# Fitting a nanobody to the helical face of a carrier domain

This site asks a binder to cover exposed hydrophobic side chains while accommodating the charged and polar groups beside them. The target is a carrier domain-containing protein from Paenibacillaceae, and its largely helical binding surface mixes valine, leucine, methionine and phenylalanine with several carboxylates. All structures and binding outcomes here are computed predictions, not assay results.

Target sequence: METIQTEQQIQSFLKDRICELLERPGLSEELTIDTQLSEVGMDSVMLVNLMVHIEQHYQIFYEDDELLAENFATIQIITDKIQEKLGLGD

Starting nanobody: EVQLQESGGGLVQAGGSLRLSCAASGSTLSDEVVGWYRQAPGKQREVVAVIYNLGTTRYVDSVKGRFTISRDNAKNTVYLQMNSLKPEDTAVYYCNVIDTYPPLAGEWGKGTLVTVSS

Predicted starting complex, target first:
Amino acid sequence: METIQTEQQIQSFLKDRICELLERPGLSEELTIDTQLSEVGMDSVMLVNLMVHIEQHYQIFYEDDELLAENFATIQIITDKIQEKLGLGD
Amino acid sequence: EVQLQESGGGLVQAGGSLRLSCAASGSTLSDEVVGWYRQAPGKQREVVAVIYNLGTTRYVDSVKGRFTISRDNAKNTVYLQMNSLKPEDTAVYYCNVIDTYPPLAGEWGKGTLVTVSS
Repeated sequence: METIQTEQQIQSFLKDRICELLERPGLSEELTIDTQLSEVGMDSVMLVNLMVHIEQHYQIFYEDDELLAENFATIQIITDKIQEKLGLGD
Repeated sequence: EVQLQESGGGLVQAGGSLRLSCAASGSTLSDEVVGWYRQAPGKQREVVAVIYNLGTTRYVDSVKGRFTISRDNAKNTVYLQMNSLKPEDTAVYYCNVIDTYPPLAGEWGKGTLVTVSS
């Protein structure tokens, strides 16, 4: 139960930041966890911005080899990585 | 409002070095996360390196080991030292603050052109 609520909170945070980055508030109704972010206009500059905000908000750290566009392809992929980094021991 | 000015670009042979500067006026960079970016002809702008406010640095794989981002808070300036330059590094280089709210609130500067000849 708690893990499911945390996942939804992460997805909501990401959705809000992505809509702010794209300056497209109407996009939030069309954005799903499987939407390819490159197809809605996210470029590498926006992805680094998003990464920095994630790190500061969740107090986590991305490795240099995790900065590939494929690791930020969808909200689901980003959420899964955040949950992995927040693990039980963290 | 932070105003950033890039400088230090030029023409250099492959294998050479250049040091780019990102000087700020209007406010201080010491508390900001700053990135260097580049845009090659016909390509989208891409991140090259990031320096965090506490000094941690990050690099895209294609420049890791060759480029070094650094900060001099006394001069309110961020640097990009580029070594072992390759023709594929040819681009206009830009700096900008990354951790603004709302995201990407600042305007891009004119950039500084780096041309690497083979």

Numbering is sequential along each chain and follows no antibody scheme. In the starting model, the nanobody's framework covers target Val45 and Val48, while its CDR3 lies over target Glu20, Leu21, Asn49 and Val52. From CDR2, binder Tyr52 and Arg58 both reach target Glu55. Each round modifies the current lead, which is initially this design.

## Round 1: Tyr52Leu+Tyr101Phe

Tyr52Leu+Tyr101Phe is predicted to weaken binding greatly. In the lead, binder Tyr52 rests against target Val52 and hydrogen-bonds to target Glu55, while binder Tyr101 hydrogen-bonds to target Glu20. Each substitution removes a hydroxyl that serves a carboxylate. The variant cannot be placed reliably on the target, and this round alone does not show which loss matters.

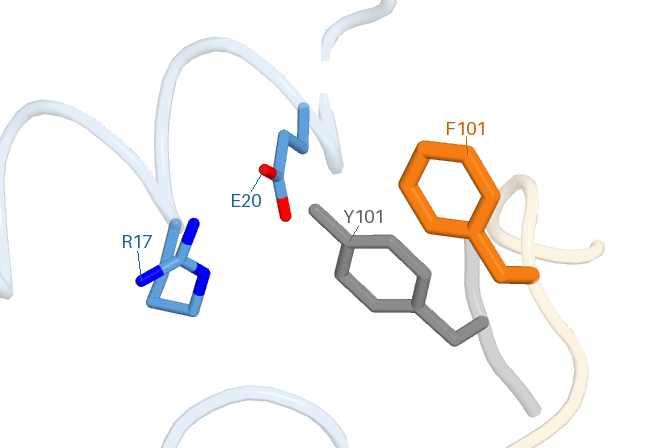
Tyr101Phe near target Arg17 and Glu20, with the old side chain gray, the new one orange and target residues blue. Dashes in these pictures mark polar contacts in a single prediction; the discussion ignores those that don't recur across predictions.

## Round 2: Thr56Arg

Thr56Arg is predicted to strengthen binding, and the variant becomes the current lead. Both side chains lie against target Phe61. Arginine offers a longer surface to that ring and brings positive charge to an acidic region, either of which may help, although no new salt bridge appears. Elsewhere, binder Tyr101 gains contact with target Arg17, while packing is lost between binder Arg58 and target Tyr62 and between binder Leu104 and target Val45.

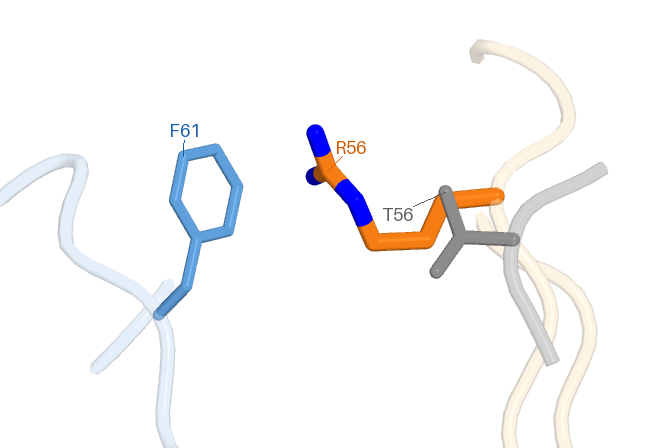
Thr56Arg beside target Phe61.

## Round 3: Tyr52Val

With Tyr52Val, the modelled interaction gets much weaker. No dependable binding geometry emerges, so the explanation rests on what tyrosine does in the lead. A short, branched valine probably cannot span target Val52 and Glu55 as the ring does, and its side chain cannot hydrogen-bond to the glutamate.

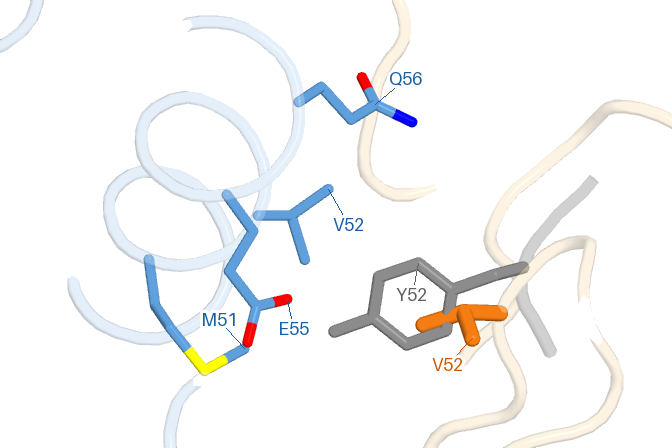
Tyr52Val with target Met51, Val52, Glu55 and Gln56.

## Round 4: Tyr52Leu

Tyr52Leu alone scores far below the current lead, again leaving the nanobody's placement uncertain. Leucine is longer than valine but equally unable to offer target Glu55 a polar partner, which suggests that aliphatic bulk is insufficient here. This substitution could account for the round 1 result without any contribution from Tyr101Phe.

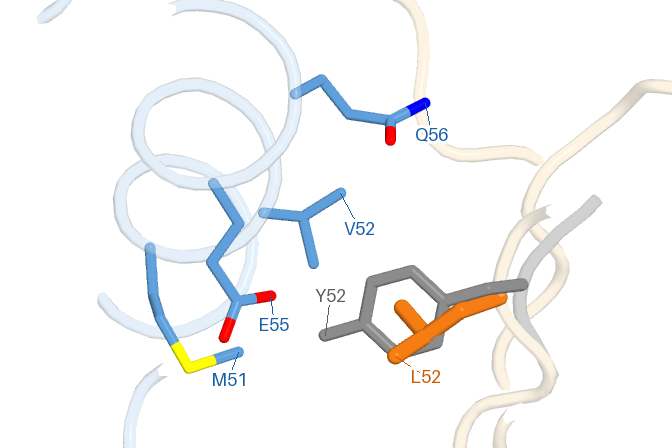
Tyr52Leu, laid onto the earlier design's pose, with target Met51, Val52, Glu55 and Gln56.

## Round 5: Ile98Thr+Asp99Asn

Ile98Thr+Asp99Asn is predicted to be harmless but brings no gain, so the lead stays. Threonine branches like isoleucine and keeps binder position 98 against target Asn49 and Val52. Binder Asp99 only grazes target His53 and Gln56, and asparagine is similarly marginal beside target Val52 and His53. The preserved packing may explain why the pair is tolerated.

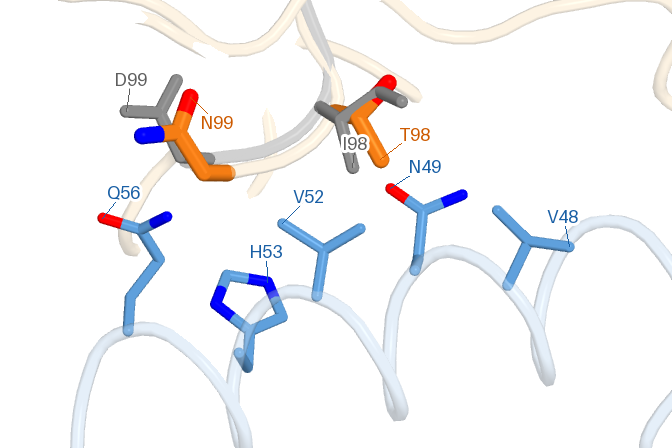
Ile98Thr+Asp99Asn with target Val48, Asn49, Val52, His53 and Gln56.

## Round 6: Ile98Tyr

Ile98Tyr is predicted to diminish binding. The tyrosine retains contact with target Asn49 and Val52 and also reaches target Val48, while binder Tyr101 parts from target Arg17. A bulky ring may disturb the CDR3 loop where the more compact isoleucine and threonine fit. Touching more of the target does not necessarily improve a design.

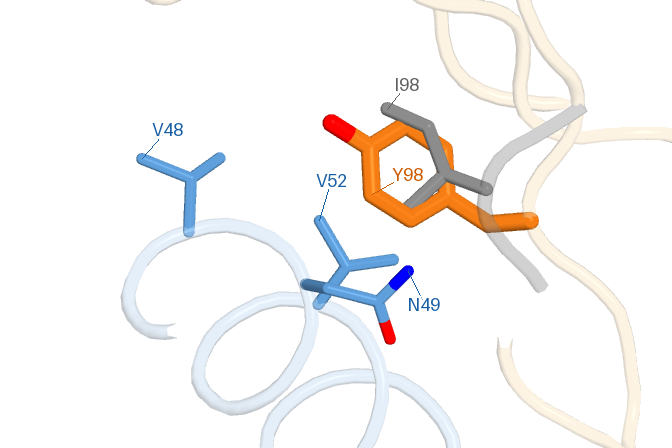
Ile98Tyr with target Val48, Asn49 and Val52.

## Round 7: Val33Thr+Arg58Tyr

Val33Thr+Arg58Tyr is predicted to be very harmful and yields no trustworthy pose. In the lead, binder Arg58 lies along target Met51 and Leu67, forms salt bridges with target Glu55 and Asp64, and hydrogen-bonds to the backbone of target Tyr62. Tyrosine lacks both its charge and its flexibility. Val33Thr also introduces a hydroxyl where the binder meets hydrophobic target Val52, so either change could contribute.

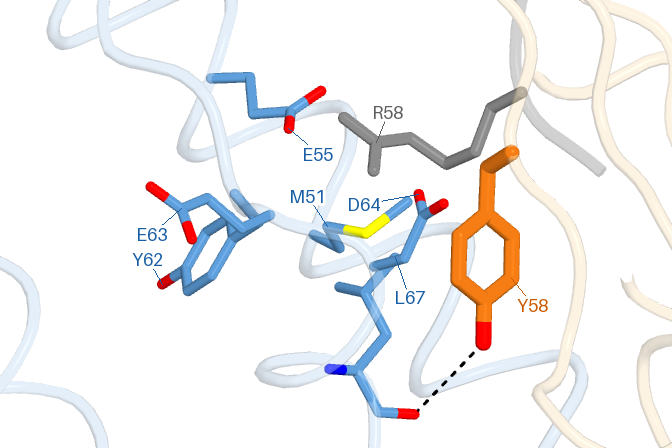
Arg58Tyr among target Met51, Glu55, Tyr62, Glu63, Asp64 and Leu67.

## Round 8: Tyr52Glu

Tyr52Glu scores below the current lead. The ring's packing and hydrogen bond give way to a negative charge near target Glu55, which probably repels it. Binder Arg58 also loses target Leu67, although binder Asp99 gains a backbone hydrogen bond to target His53 and binder Thr100 meets target Gln56. The contacts do not clearly explain why glutamate costs less than valine or leucine.

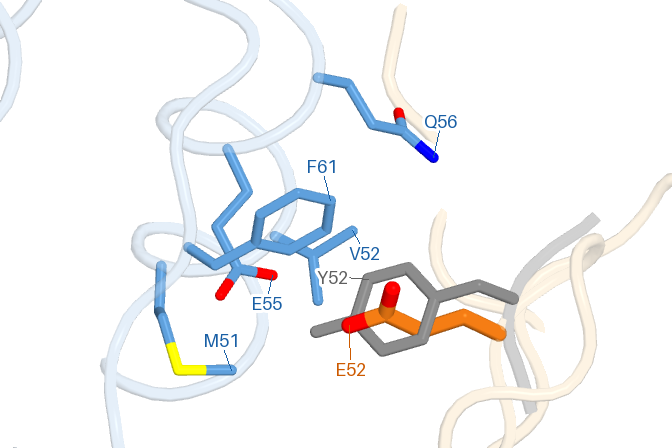
Tyr52Glu with target Met51, Val52, Glu55, Gln56 and Phe61.

## Round 9: Arg56Phe+Tyr101Arg

The modelled interaction gets weaker with Arg56Phe+Tyr101Arg. Binder Phe56 still meets target Phe61 but carries no charge. Binder position 101 exchanges packing against target Arg17 and His53 for a backbone hydrogen bond to target Asn49. The nanobody also shifts, bringing its Arg58 against target Tyr62 and its Pro102 against target Leu21. Losing the charge at 56 or the ring at 101 could be responsible.

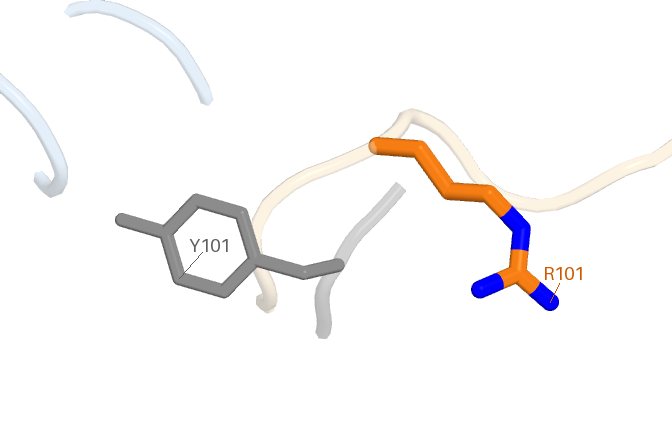
Tyr101Arg, with the old binder laid onto the new pose.

## Round 10: Asp99Tyr

Asp99Tyr leaves predicted binding essentially unchanged and is not kept. Where aspartate only skims the target, tyrosine makes a backbone hydrogen bond to target His53, an interaction that needs no aromatic ring. Binder Thr100 settles against target His53 and Gln56, while binder Tyr101 loses target Arg17. The loop seems to trade contacts without net benefit.

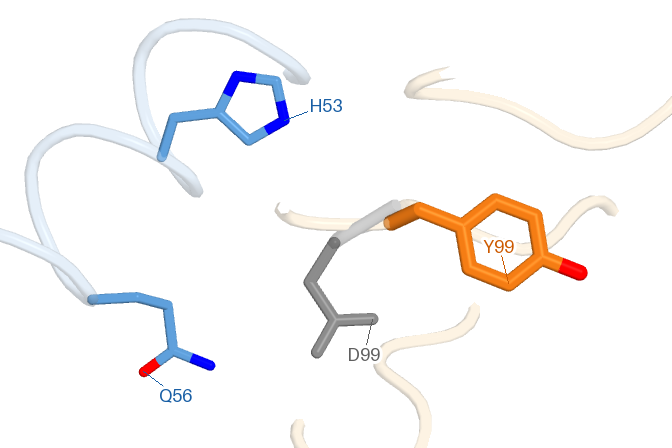
Asp99Tyr near target His53 and Gln56.

## Round 11: Arg58Gly

Arg58Gly is predicted to weaken binding. Removing the side chain eliminates its salt bridges to target Glu55 and Asp64, its hydrogen bond to target Tyr62 and its packing against target Met51. Only glancing contact with target Asp64 and Leu67 remains. This single change supports the value of a long, positively charged residue here, though glycine's backbone flexibility may also contribute.

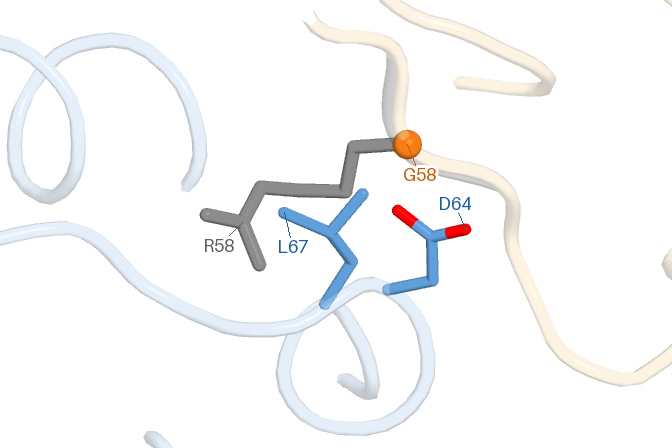
Arg58Gly near target Asp64 and Leu67, with the old binder laid onto the new pose.

## Round 12: Arg58Lys+Ala105Ile

Arg58Lys+Ala105Ile is predicted to boost binding, and both substitutions join Thr56Arg in the current lead. Lysine preserves the salt bridge to target Glu55, the hydrogen bond to the target Tyr62 backbone and the packing against target Met51 and Leu67. It also meets target Phe61, and touches target Asp64 without the former salt bridge.

Binder Ala105 has no consistent partner, whereas isoleucine reaches target Leu21, Val45 and Asn49. Nearby, binder Pro103 replaces Tyr101 against target Arg17. The added hydrophobic coverage is a plausible source of the gain, but neither substitution is tested alone.

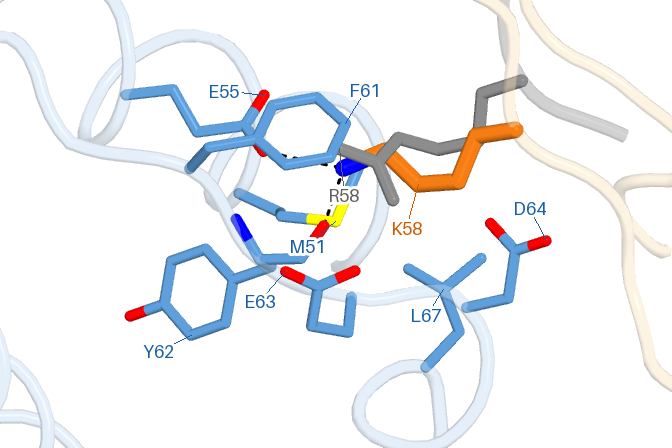
Arg58Lys among target Met51, Glu55, Phe61, Tyr62, Asp64 and Leu67.

## Round 13: Val33Tyr+Asp99Thr

Val33Tyr+Asp99Thr scores about level with the current lead and is not carried forward. Binder Tyr33 keeps the contact with target Val52 and adds a hydrogen bond to target Gln56. Binder position 99, previously just brushing target His53, makes a backbone hydrogen bond to target Asn49. Losses may offset these gains: among other rearrangements, binder Thr100 gives up its backbone hydrogen bond to target His53, and binder Pro103 leaves target Arg17.

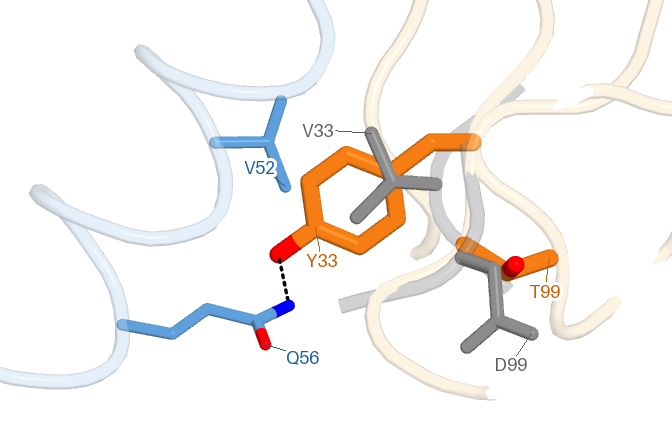
Val33Tyr+Asp99Thr with target Val52 and Gln56.

## Round 14: Tyr52Phe+Tyr59Gln

Tyr52Phe+Tyr59Gln is predicted to diminish binding sharply. Phenylalanine keeps a ring against target Val52 and Glu55 but cannot hydrogen-bond to the carboxylate. Binder Gln59 loses the backbone hydrogen bond that Tyr59 makes to target Asp64, and binder Ile105 separates from target Val45. New salt bridges, from binder Arg56 to target Glu55 and from binder Lys58 to target Asp64, do not compensate. The result fits an important role for the binder's Tyr52 hydroxyl, although Tyr59Gln may share the blame.

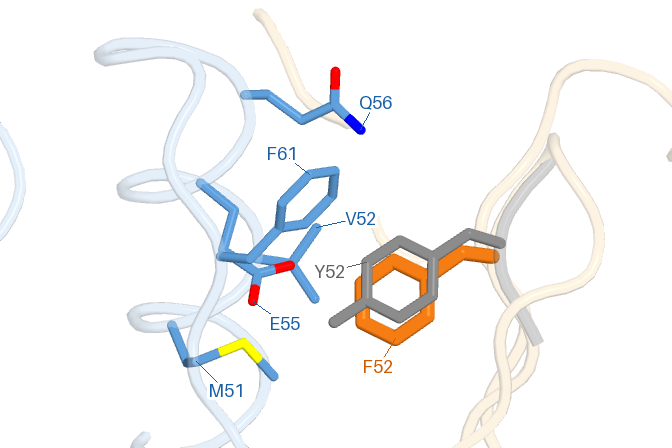
Tyr52Phe with target Met51, Val52, Glu55, Gln56 and Phe61.

## Round 15: Thr57His

Thr57His is predicted to be neutral, and the lead is unchanged. Threonine makes only faint contact with target Phe61 and Asp64, and histidine merely brushes the latter. Binder Lys58 trades packing against target Asp64 for Tyr62, and CDR3 adds contacts with target His53. Position 57 probably lies too near the edge of the interface for this swap to matter.

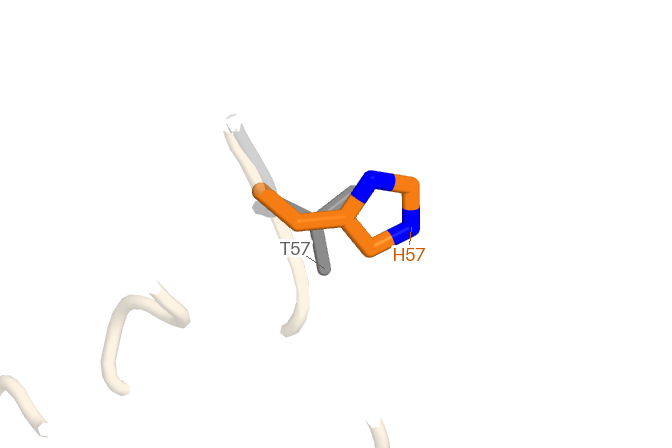
Thr57His on the nanobody.

## Round 16: Asp99Asn+Thr100Asn

With Asp99Asn+Thr100Asn, the modelled interaction gets stronger, and the pair enters the current lead. The backbone hydrogen bond to target His53 passes from binder position 100 to 99, leaving binder Asn100 only loosely beside target His53 and Gln56. Binder Leu104 gains packing against target Glu20 and Leu21, and binder Val47 takes over from Arg45 in bonding to target Ser44. Binder Tyr52 loses target Phe61, and binder Pro103 loses target Arg17.

The benefit may come from a reseated CDR3 loop. Asp99Asn brings no gain in round 5, but its partner and background differ there, so Thr100Asn cannot take sole credit.

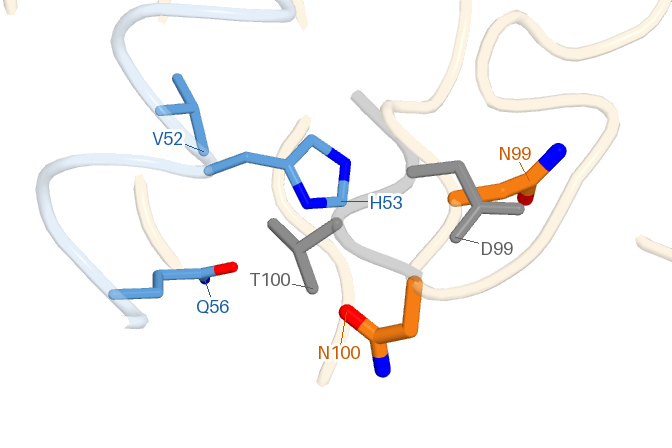
Asp99Asn+Thr100Asn with target Val52, His53 and Gln56.

## Round 17: Arg56Thr+Leu104Phe

Arg56Thr+Leu104Phe is predicted to be harmful and is dropped. Binder Thr56 still touches target Phe61 but undoes the favorable change of round 2. Binder Phe104 retains leucine's contacts with target Glu20, Leu21 and His53 and adds target Arg17, yet loses the backbone hydrogen bond to target Asn49. Binder Pro102 also leaves target Glu20. Since the reversion could explain the decline, the effect of phenylalanine remains unresolved.

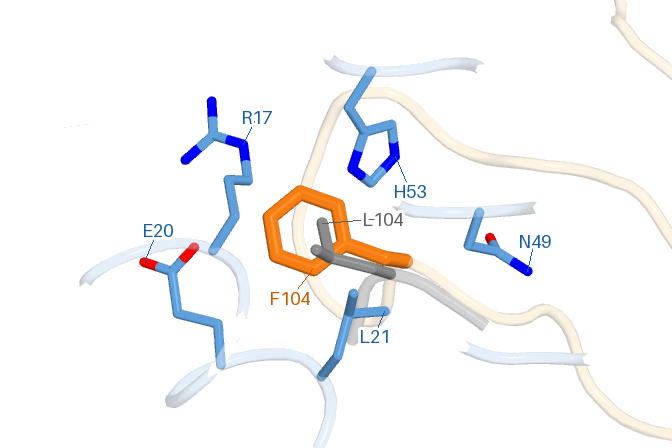
Leu104Phe with target Arg17, Glu20, Leu21, Asn49 and His53.

## The resulting design

The best design is the round 16 lead, Thr56Arg+Arg58Lys+Asp99Asn+Thr100Asn+Ala105Ile. It scores far above the starting nanobody, and its interface is predicted with confidence.

Final sequence: EVQLQESGGGLVQAGGSLRLSCAASGSTLSDEVVGWYRQAPGKQREVVAVIYNLGRTKYVDSVKGRFTISRDNAKNTVYLQMNSLKPEDTAVYYCNVINNYPPLIGEWGKGTLVTVSS

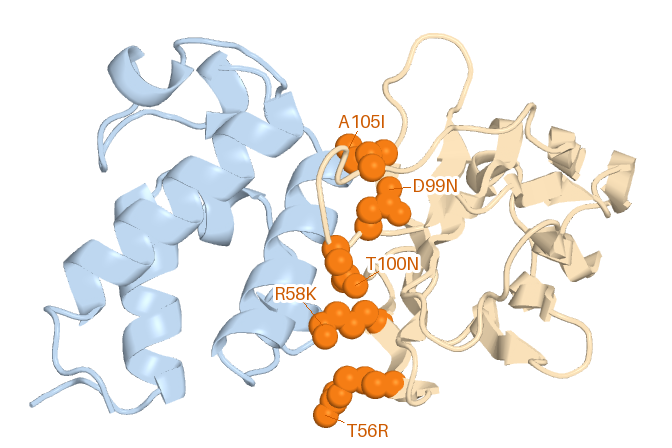
The final complex, with the target pale blue, the binder pale orange and side chains that differ from the start as orange spheres.

## What this target wants from a binder

The predictions favor a CDR2 that combines nonpolar packing with polar partners for target Glu55. Binder position 52 does best with tyrosine, whose ring covers target Val52 while its hydroxyl meets the carboxylate. Binder position 58 suits lysine or arginine, which can lie across target Met51 and Leu67 and still form the salt bridge. Arginine is preferred at binder position 56, beside target Phe61.

Across the rest of the site, the favored design covers target Val45 and Val48 with framework residues Tyr37, Arg45, Val47 and Trp108. It keeps a compact, branched side chain at binder position 98 and places binder Leu104 and Ile105 over target Leu21. Binder positions 57 and 99 tolerate the changes tried, and asparagines at 99 and 100 are favored as a pair.

The predictions argue against aliphatic or acidic residues at binder position 52, removal of the long cationic side chain at 58, and a bulky tyrosine at 98. Above all, they favor keeping both the hydroxyl and the positive charge directed at target Glu55.